A glutamate on one helix of the tail tube protein stands out in a binding site made largely of threonines and alanines. The site spans helical, strand and loop segments, and the starting design was a 78-residue minibinder that met it with two helices. All structures and outcomes here were computed, so the verdicts reflect predictions about the interface and no measurement of affinity.

Target sequence: MADNTSYVAGVSTNGTTLSYGIETVAGQKPTAFTLLHRINSIDEVTVEPEAIDASALEDKQTRNIAGRDTVTENYVVTVNKTDQTVKEWTDLISEAQTAKAAGKRVWFQEITEGLTNAEFIVASPPARIPKTAKEQNGLLTMQMNCITDELKGEDTAVTPTEHSGE

Starting binder: HRHRERRRERRQQIIQALEAYIKILQKQLRQLQQQLRQAQEQPGEDSETQIRRIRAAIIEVIIVIIISTIILILLKLQ

Computed backbone of the complex, before any changes:
């Protein structure tokens, strides 16, 4: 008996569950998050300080140091492409566009097995569903290239809910 | 006439965006109500704290819906 039961719960290959939420109050963690399914991988997002060669005295000025940090521009989520995941991301994209017009941003929540806190990233999804990546041997994926706005870091998780299908 | 037309178009765009955002807030409320039901049906060690947090979030969303709806009504009366 061939049993294909992998990846029903939306967990990525590294044991991370991904969900998104729309700010209820600008700048604050969303009150509700919606689960995203069939996540293949999530690329790491880093903060890279600028290289500083010999100006040690000026490095102690908070204004100068704070202006040199950079955040990786892209938050890339690779998703197995199905009718369900296309609908999920289409809804996310539509909600993000609506929220932007109202001055509200999208947060992504990563909940990883073995970690107490969730990780939060504010990022803008692409404007459209990307063209299908058609692998040899039949795997269909889409690479959701989100533009990182802000790393919010670790905080208490908000339990995600399934996409409203009632 | 040109300045008036642009202002009317901008106001109409704001109205449409606010209406769409209220729908997003209503979705958030439904999600929180679902979380509340689940927390009440499956009590755990920290379920009272979780229920308080969810109820506070519900109140916050309702307040934002009310404020957004008042703004919407005022924009439509112009």
């Amino acid at each position: 008996m061939a049993d294909n039961t992998s990846y029903v719960a939306g967990v990525s290959t590294n044991g991370t569950t991904l969900s998104y939420g729309i700010e209820t109050v600008a700048g604050q963690k969303p009150t509700a998050f919606t689960l995203l399914h069939r996540i293949n991988s999530i690329d790491e997002v880093t903060v890279e300080p600028e290289a500083i060669d010999a100006s040690a005295l000026e490095d102690k000025q908070t204004r100068n140091i704070a202006g040199r940090d950079t955040v990786t521009e892209n938050y890339v989520v690779t998703v197995n492409k199905t009718d369900q995941t296309v609908k999920e991301w289409t809804d996310l994209i539509s909600e993000a566009q609506t929220a932007k017009a109202a001055g509200k941003r999208v947060w992504f929540q990563e909940i990883t097995e073995g970690l107490t806190n969730a990780e939060f990233i504010v990022a803008s999804p692409p404007a459209r569903i990307p063209k299908t990546a058609k692998e040899q041997n039949g795997l269909l994926t889409m690479q959701m290239n989100c533009i990182t706005d802000e790393l919010k870091g670790e905080d208490t998780a908000v339990t995600p809910t399934e996409h409203s299908g009632e | 006439h040109r300045h008036r037309e642009r202002r009317r178009e901008r106001r109409q765009q704001i109205i449409q965006a606010l209406e769409a955002y209220i729908k997003i807030l209503q979705k958030q409320l439904r999600q929180l109500q679902q979380q509340l039901r689940q927390a009440q049906e499956q009590p755990g060690e920290d379920s009272e704290t979780q229920i308080r947090r969810i109820r506070a979030a519900i109140i916050e969303v309702i307040i934002v819906i009310i404020i957004s709806t008042i703004i919407l009504i005022l924009l439509k009366l112009q």

Helix 1 of the binder supplied most contacts, from the target's Glu95 and Thr98 across to its Thr159 and Thr161. Helix 2 lay against the target loop bearing Thr24, Val25 and Thr31. Each trial mutated the binder and was compared with the reference, the best design up to that point.

Trial 1 changed alanine 20 to glycine, aspartate 46 to asparagine and serine 68 to aspartate. Ala20 had packed against target Thr98, while the loop residue Asp46 and the helix 2 residue Ser68 had no lasting contact. The combination was predicted to improve binding and became the reference. Gly20 only grazed Thr98, and the other two positions remained out of contact. Removing a methyl group may have let helix 1 settle differently, but the contacts did not explain the gain, and no single mutation could be credited.

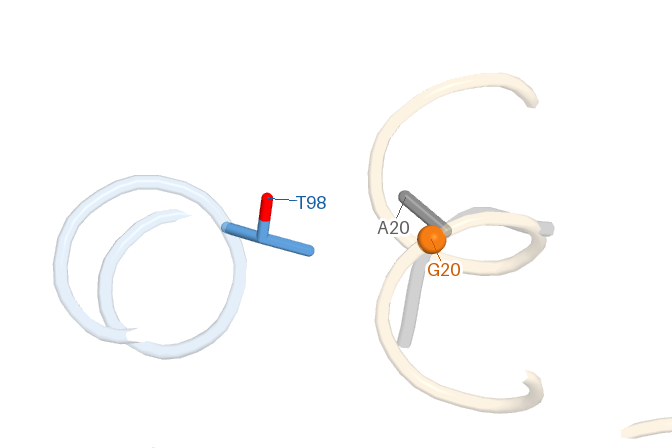
Alanine 20 to glycine beside target Thr98, with the old side chain in gray, the new in orange and the target in blue. Each close-up shows one of several predicted models, with close polar atoms joined by dashes; a bond that most other predictions lack is treated as absent in the text.

Trial 2 changed glutamine 28 to histidine. This helix 1 glutamine had hydrogen-bonded to the target's Ile22 backbone, Thr24 and Thr31, and packed against its Ala32. The variant ranked about level with the reference, which was retained. His28 lost the hydrogen bonds but packed against Ile22 and Ala32, suggesting that ring packing could compensate for them.

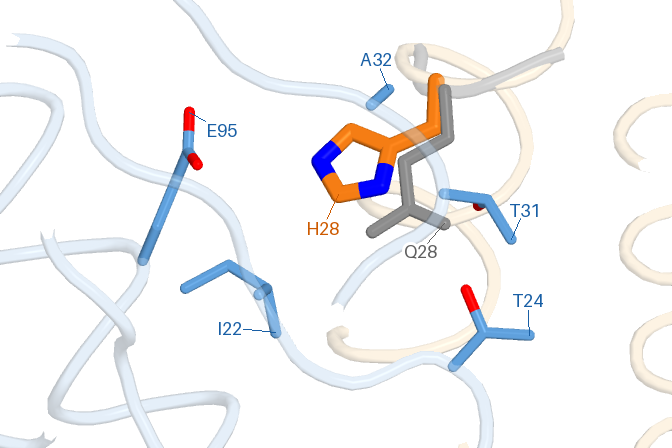
Glutamine 28 to histidine among target Ile22, Thr24, Thr31 and Ala32.

Trial 3 combined glycine 20 to valine, lysine 27 to leucine and valine 61 to isoleucine. Gly20 had brushed target Thr98, Lys27 had formed a salt bridge with target Glu95, and Val61 on helix 2 had rested on target Thr31. A large predicted loss followed, with no reliable binding pose. Leucine could not pair with the glutamate, and the other mutations added bulk at the interface, so any of the three may have contributed.

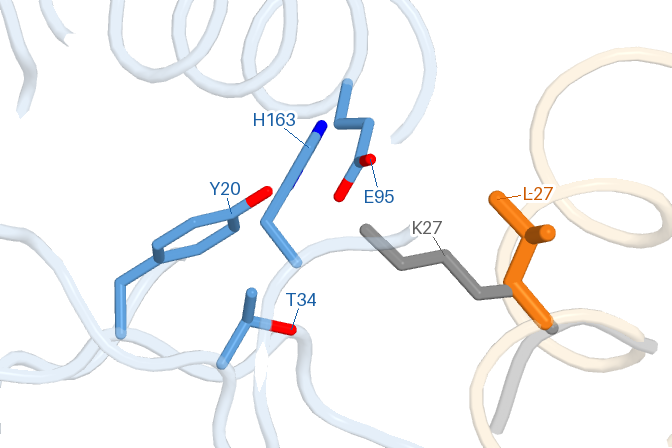
Lysine 27 to leucine near target Tyr20, Thr34, Glu95 and His163.

Trial 4 changed tyrosine 21 to aspartate, glutamine 28 to leucine and glutamate 60 to aspartate. Tyr21 had hydrogen-bonded to the backbone of target Glu23 and Thr24 while packing against target Ala102 and Lys104. Gln28 had made the polar contacts described above, and Glu60 had skimmed the target loop. The variant ranked far lower and could not be placed with confidence. Aspartate probably lacked the reach and surface of the tyrosine ring, and leucine could not hydrogen-bond through its side chain, although these effects were not separated.

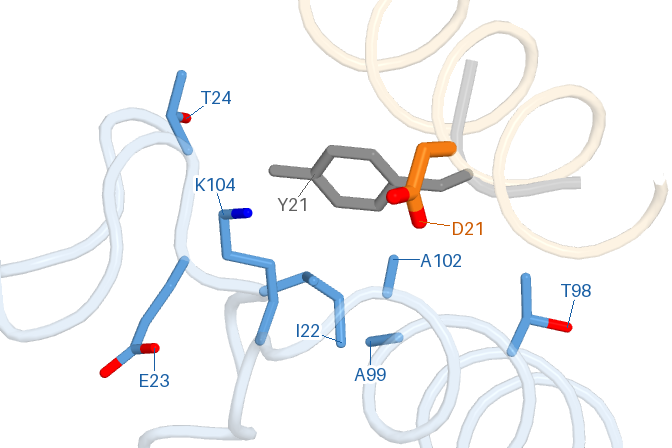
Tyrosine 21 to aspartate near target Glu23, Thr24, Ala102 and Lys104.

Trial 5 introduced glutamine 31 to aspartate, leucine 32 to phenylalanine and glutamate 60 to arginine. Gln31 had hydrogen-bonded to target Thr34 and Thr161, Leu32 had packed against target Thr31, and Glu60 had been peripheral. The set was expected to hurt binding severely, and no dependable pose emerged. The shorter, charged aspartate may have missed the threonine hydroxyls, or the larger residues may have crowded the loop.

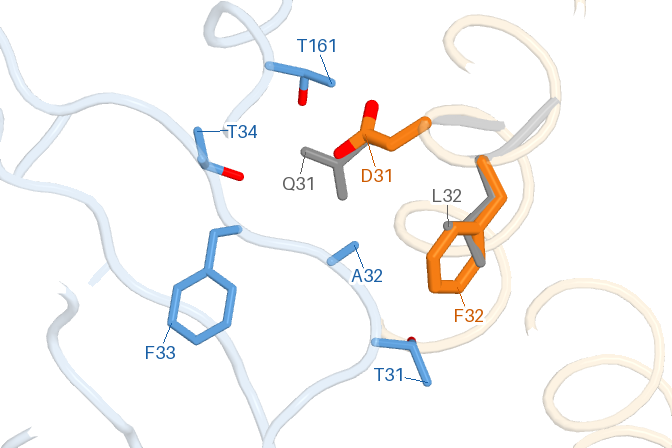
Glutamine 31 to aspartate and leucine 32 to phenylalanine beside target Thr31, Thr34 and Thr161.

Trial 6 changed glutamine 50 to arginine, at a helix 2 position with no persistent target contact. Predicted binding was essentially unchanged, and the reference stood. Arg50 also stayed clear of the target, which probably left its charge with little to act on.

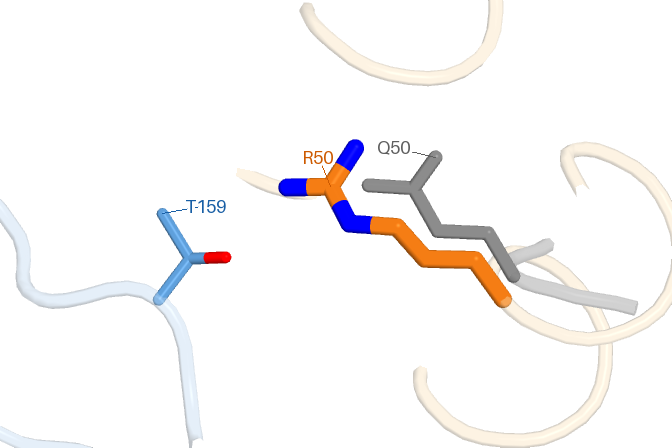
Glutamine 50 to arginine, shown with target Thr159.

Trial 7 changed tyrosine 21 to phenylalanine, lysine 27 to alanine and glutamine 31 to phenylalanine. The original residues had bonded to the target's Glu23 and Thr24 backbone, its Glu95, and its Thr34 and Thr161, respectively. Together the mutations were predicted to impair binding greatly, leaving the pose uncertain. Each removed a polar group, and the cumulative loss along helix 1 was a plausible cause.

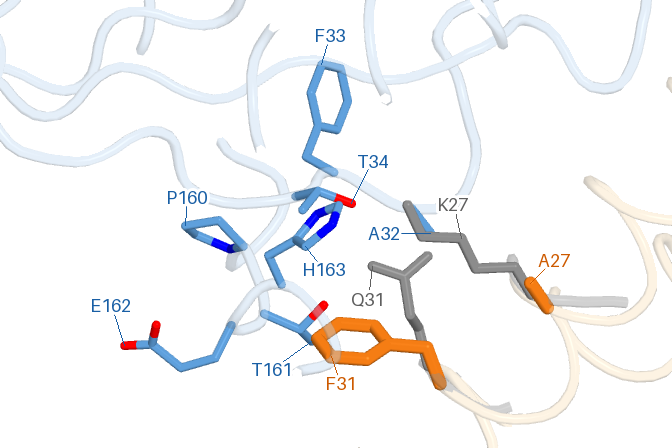
Glutamine 31 to phenylalanine and lysine 27 to alanine near target Phe33, Thr34, Thr161 and His163.

Trial 8 combined alanine 17 to threonine, tyrosine 21 to tryptophan and lysine 27 to arginine. Ala17 had packed against target Ala101, Tyr21 had linked the target loop to Ala102 and Lys104, and Lys27 had paired with target Glu95. The ranking hardly moved, and the mutations were not carried forward. Thr17 kept the Ala101 contact and Arg27 kept the salt bridge. Trp21 gave up the backbone hydrogen bonds but packed against target Ile22, Ala99, Ala102 and Lys104. Elsewhere, binder Gln31 gained a hydrogen bond to the target Phe33 backbone, while binder Ile24 lost target Ile22 and binder Gln28 lost target Thr31 and Ala32. Preserved charge and broader aromatic packing may have offset these losses.

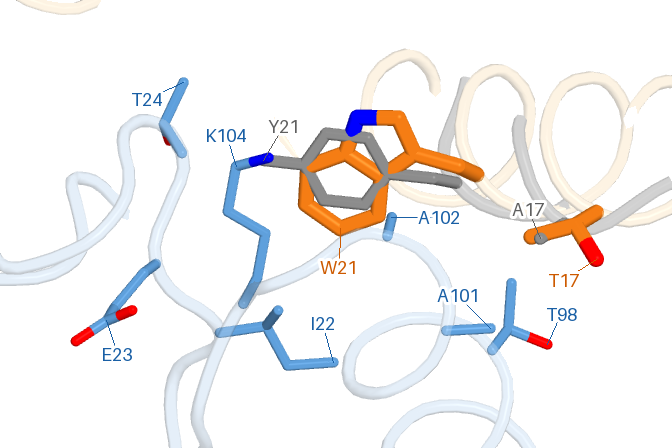
Tyrosine 21 to tryptophan and alanine 17 to threonine near target Ile22, Ala101, Ala102 and Lys104.

Trial 9 changed glutamate 60 to alanine. The glutamate had only lightly touched the target's Thr24, Val25, Gln28 and Thr31. Neither a clear gain nor a clear loss was predicted, so the reference was kept. Ala60 made no stable contact, implying that the glutamate had contributed little.

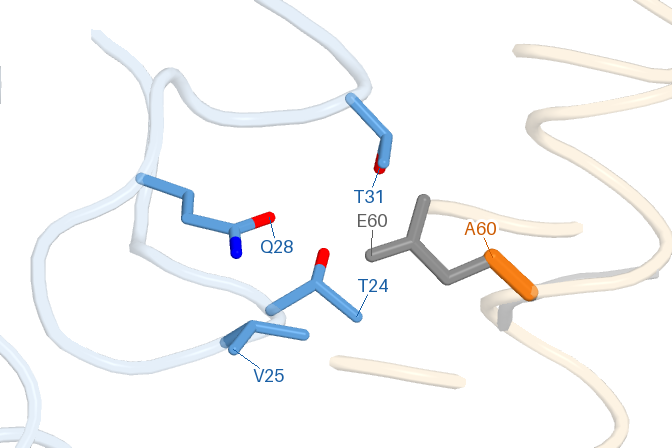
Glutamate 60 to alanine opposite target Thr24, Val25, Gln28 and Thr31.

Trial 10 changed isoleucine 24 to valine, lysine 27 to alanine and leucine 32 to isoleucine. Ile24 had packed against target Ile22, Glu95 and Thr98, beside the Lys27 salt bridge, and Leu32 had covered target Thr31. This design ranked much lower and yielded no trustworthy pose. The loss of charge was one likely contributor, but the two modest changes in hydrophobic shape could also have mattered.

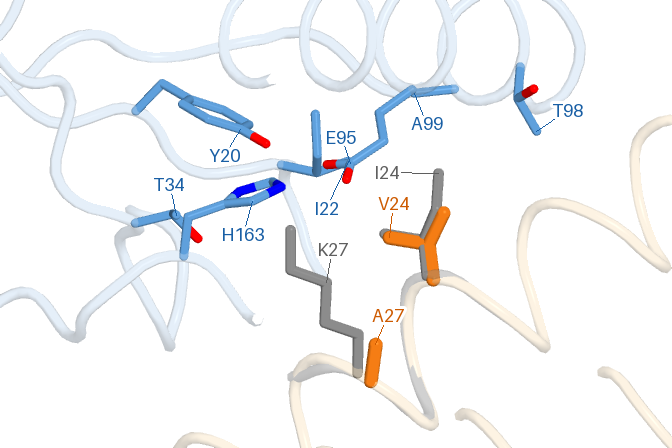
Isoleucine 24 to valine and lysine 27 to alanine near target Ile22, Glu95 and Thr98.

Trial 11 changed only isoleucine 24 to leucine, at the helix 1 position contacting target Ile22, Glu95 and Thr98. The predicted loss was large. Leu24 retained Ile22 and Glu95 but no longer reached Thr98. Binder Tyr21 and Gln28 lost their hydrogen bonds to target Thr24, and binder Leu25 lost its packing there, although binder Glu60 now packed against target Thr31. Because leucine and isoleucine are isomers, the result pointed to shape: moving the branch probably altered how the helix sat against the loop.

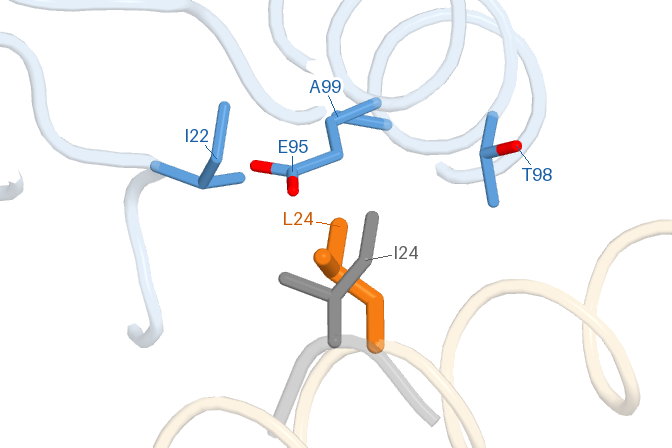
Isoleucine 24 to leucine among target Ile22, Glu95, Thr98 and Ala99.

Trial 12 combined tyrosine 21 to methionine, glutamine 28 to tryptophan and glutamine 35 to methionine. Tyr21 and Gln28 had bonded to the target segment around Thr24, while Gln35 had hydrogen-bonded to the target Thr159 backbone and packed against target Thr161. Binding was expected to suffer heavily, and the model settled on no convincing arrangement. The methionines removed hydrogen-bond donors and tryptophan may have been too bulky at position 28, but their individual effects remained unknown.

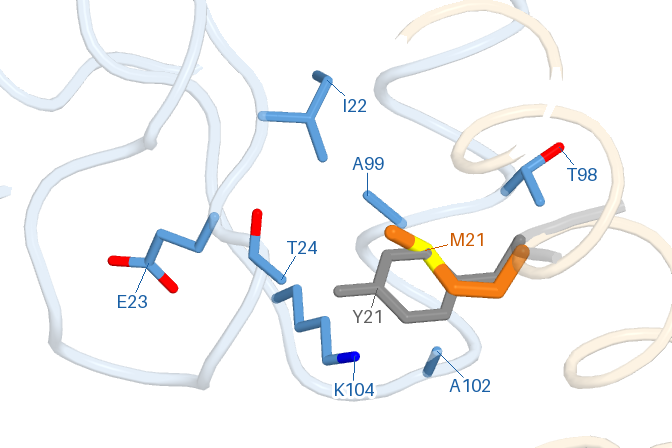
Tyrosine 21 to methionine near target Glu23, Thr24, Ala102 and Lys104.

Trial 13 changed lysine 27 to glutamate, alanine 57 to valine and valine 64 to arginine. Lys27 had paired with target Glu95, and on helix 2, Ala57 and Val64 had packed against target Thr31 and Thr24, respectively. The variant fell far below the reference in rank, without a credible pose. Glu27 would likely have repelled Glu95, and the larger helix 2 residues may have pushed against the loop.

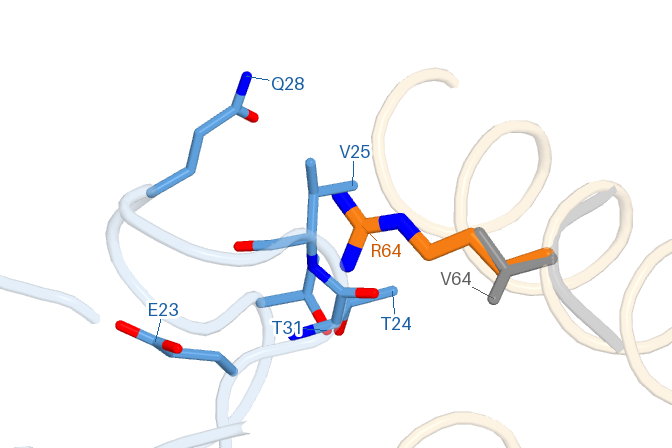
Valine 64 to arginine beside target Glu23, Thr24, Val25, Gln28 and Thr31.

Trial 14 changed glutamine 35 to arginine, where helix 1 had bonded to the target Thr159 backbone and packed against target Thr161. The mutation gave a predicted gain and was carried into the reference. Arg35 kept the backbone hydrogen bond and shifted its packing to Thr159. No salt bridge appeared, so the benefit may have come from a longer, charged donor that could both lie along the threonine and bond to its backbone.

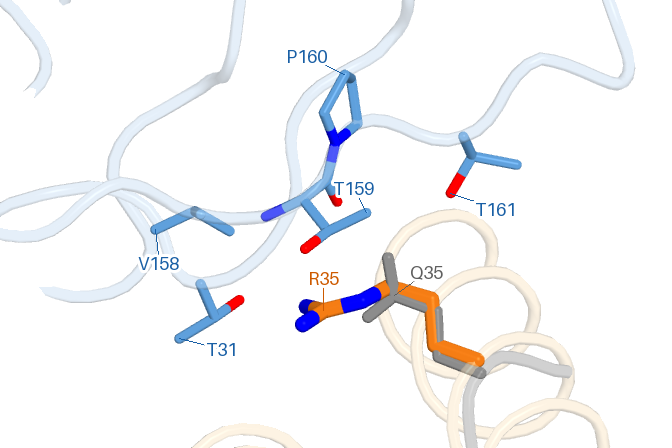
Glutamine 35 to arginine near target Val158, Thr159, Pro160 and Thr161.

Trial 15 changed tyrosine 21 to histidine, lysine 27 to glutamate and leucine 32 to histidine. Tyr21 had reached the backbone of target Glu23 and Thr24, Lys27 had paired with target Glu95, and Leu32 had packed against target Thr31. These mutations were predicted to impair binding sharply, and the pose was unresolved. Charge reversal opposite Glu95 was again a likely factor, though the histidines also shortened one side chain and made a hydrophobic contact more polar.

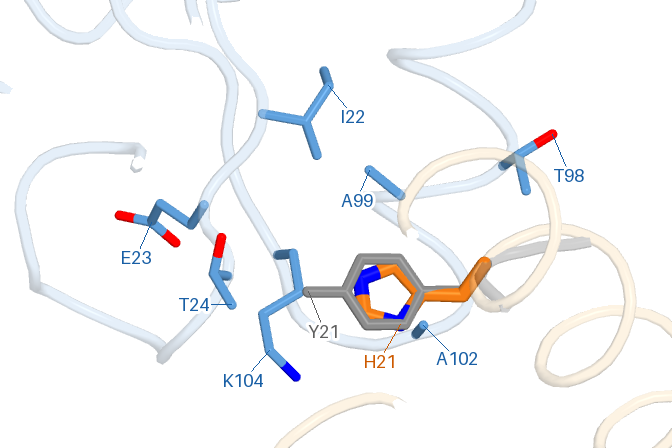
Tyrosine 21 to histidine near target Glu23, Thr24, Ala102 and Lys104.

The best design overall came from trial 14. It carried Gly20, Arg35, Asn46 and Asp68, ranked higher than the starting binder and had a confidently predicted interface.

Final binder: HRHRERRRERRQQIIQALEGYIKILQKQLRQLQQRLRQAQEQPGENSETQIRRIRAAIIEVIIVIIIDTIILILLKLQ

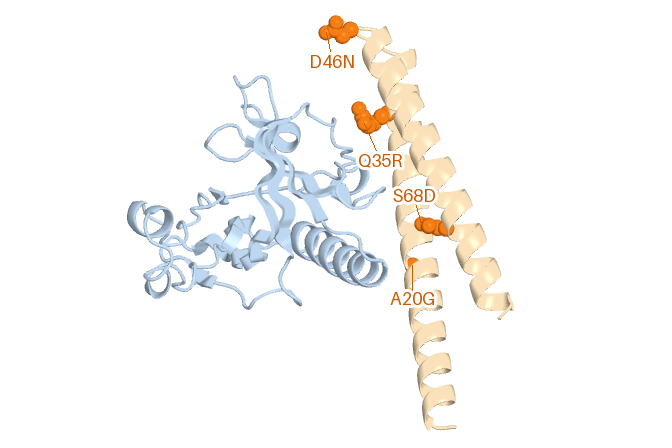
The whole final complex, with the target in pale blue, the binder in pale orange and the side chains that differ from the start as orange spheres.

For this target, the predictions favored an interface carried by binder helix 1. The clearest preferences, each from a single mutation, were isoleucine over leucine at position 24, against target Ile22, Glu95 and Thr98, and arginine over glutamine at position 35, against target Thr159. They also favored lysine or arginine at 27, opposite target Glu95, and a large aromatic residue, tyrosine or tryptophan, at 21. Glutamine or histidine suited position 28, and glutamine at 31 matched target Thr34 and Thr161. The best design kept leucine at 32 and compact hydrophobic residues at 20's neighbor on the helix face, Ala17, and at 57, 61 and 64, with glycine at 20. The substitutions tested alone at 50 and 60 made little difference. Beyond leucine at 24, the changes to avoid were removing or reversing the charge at 27, stripping several polar groups from helix 1, and adding bulk against the target's Thr24 and Thr31, although these last warnings rested on combined mutations.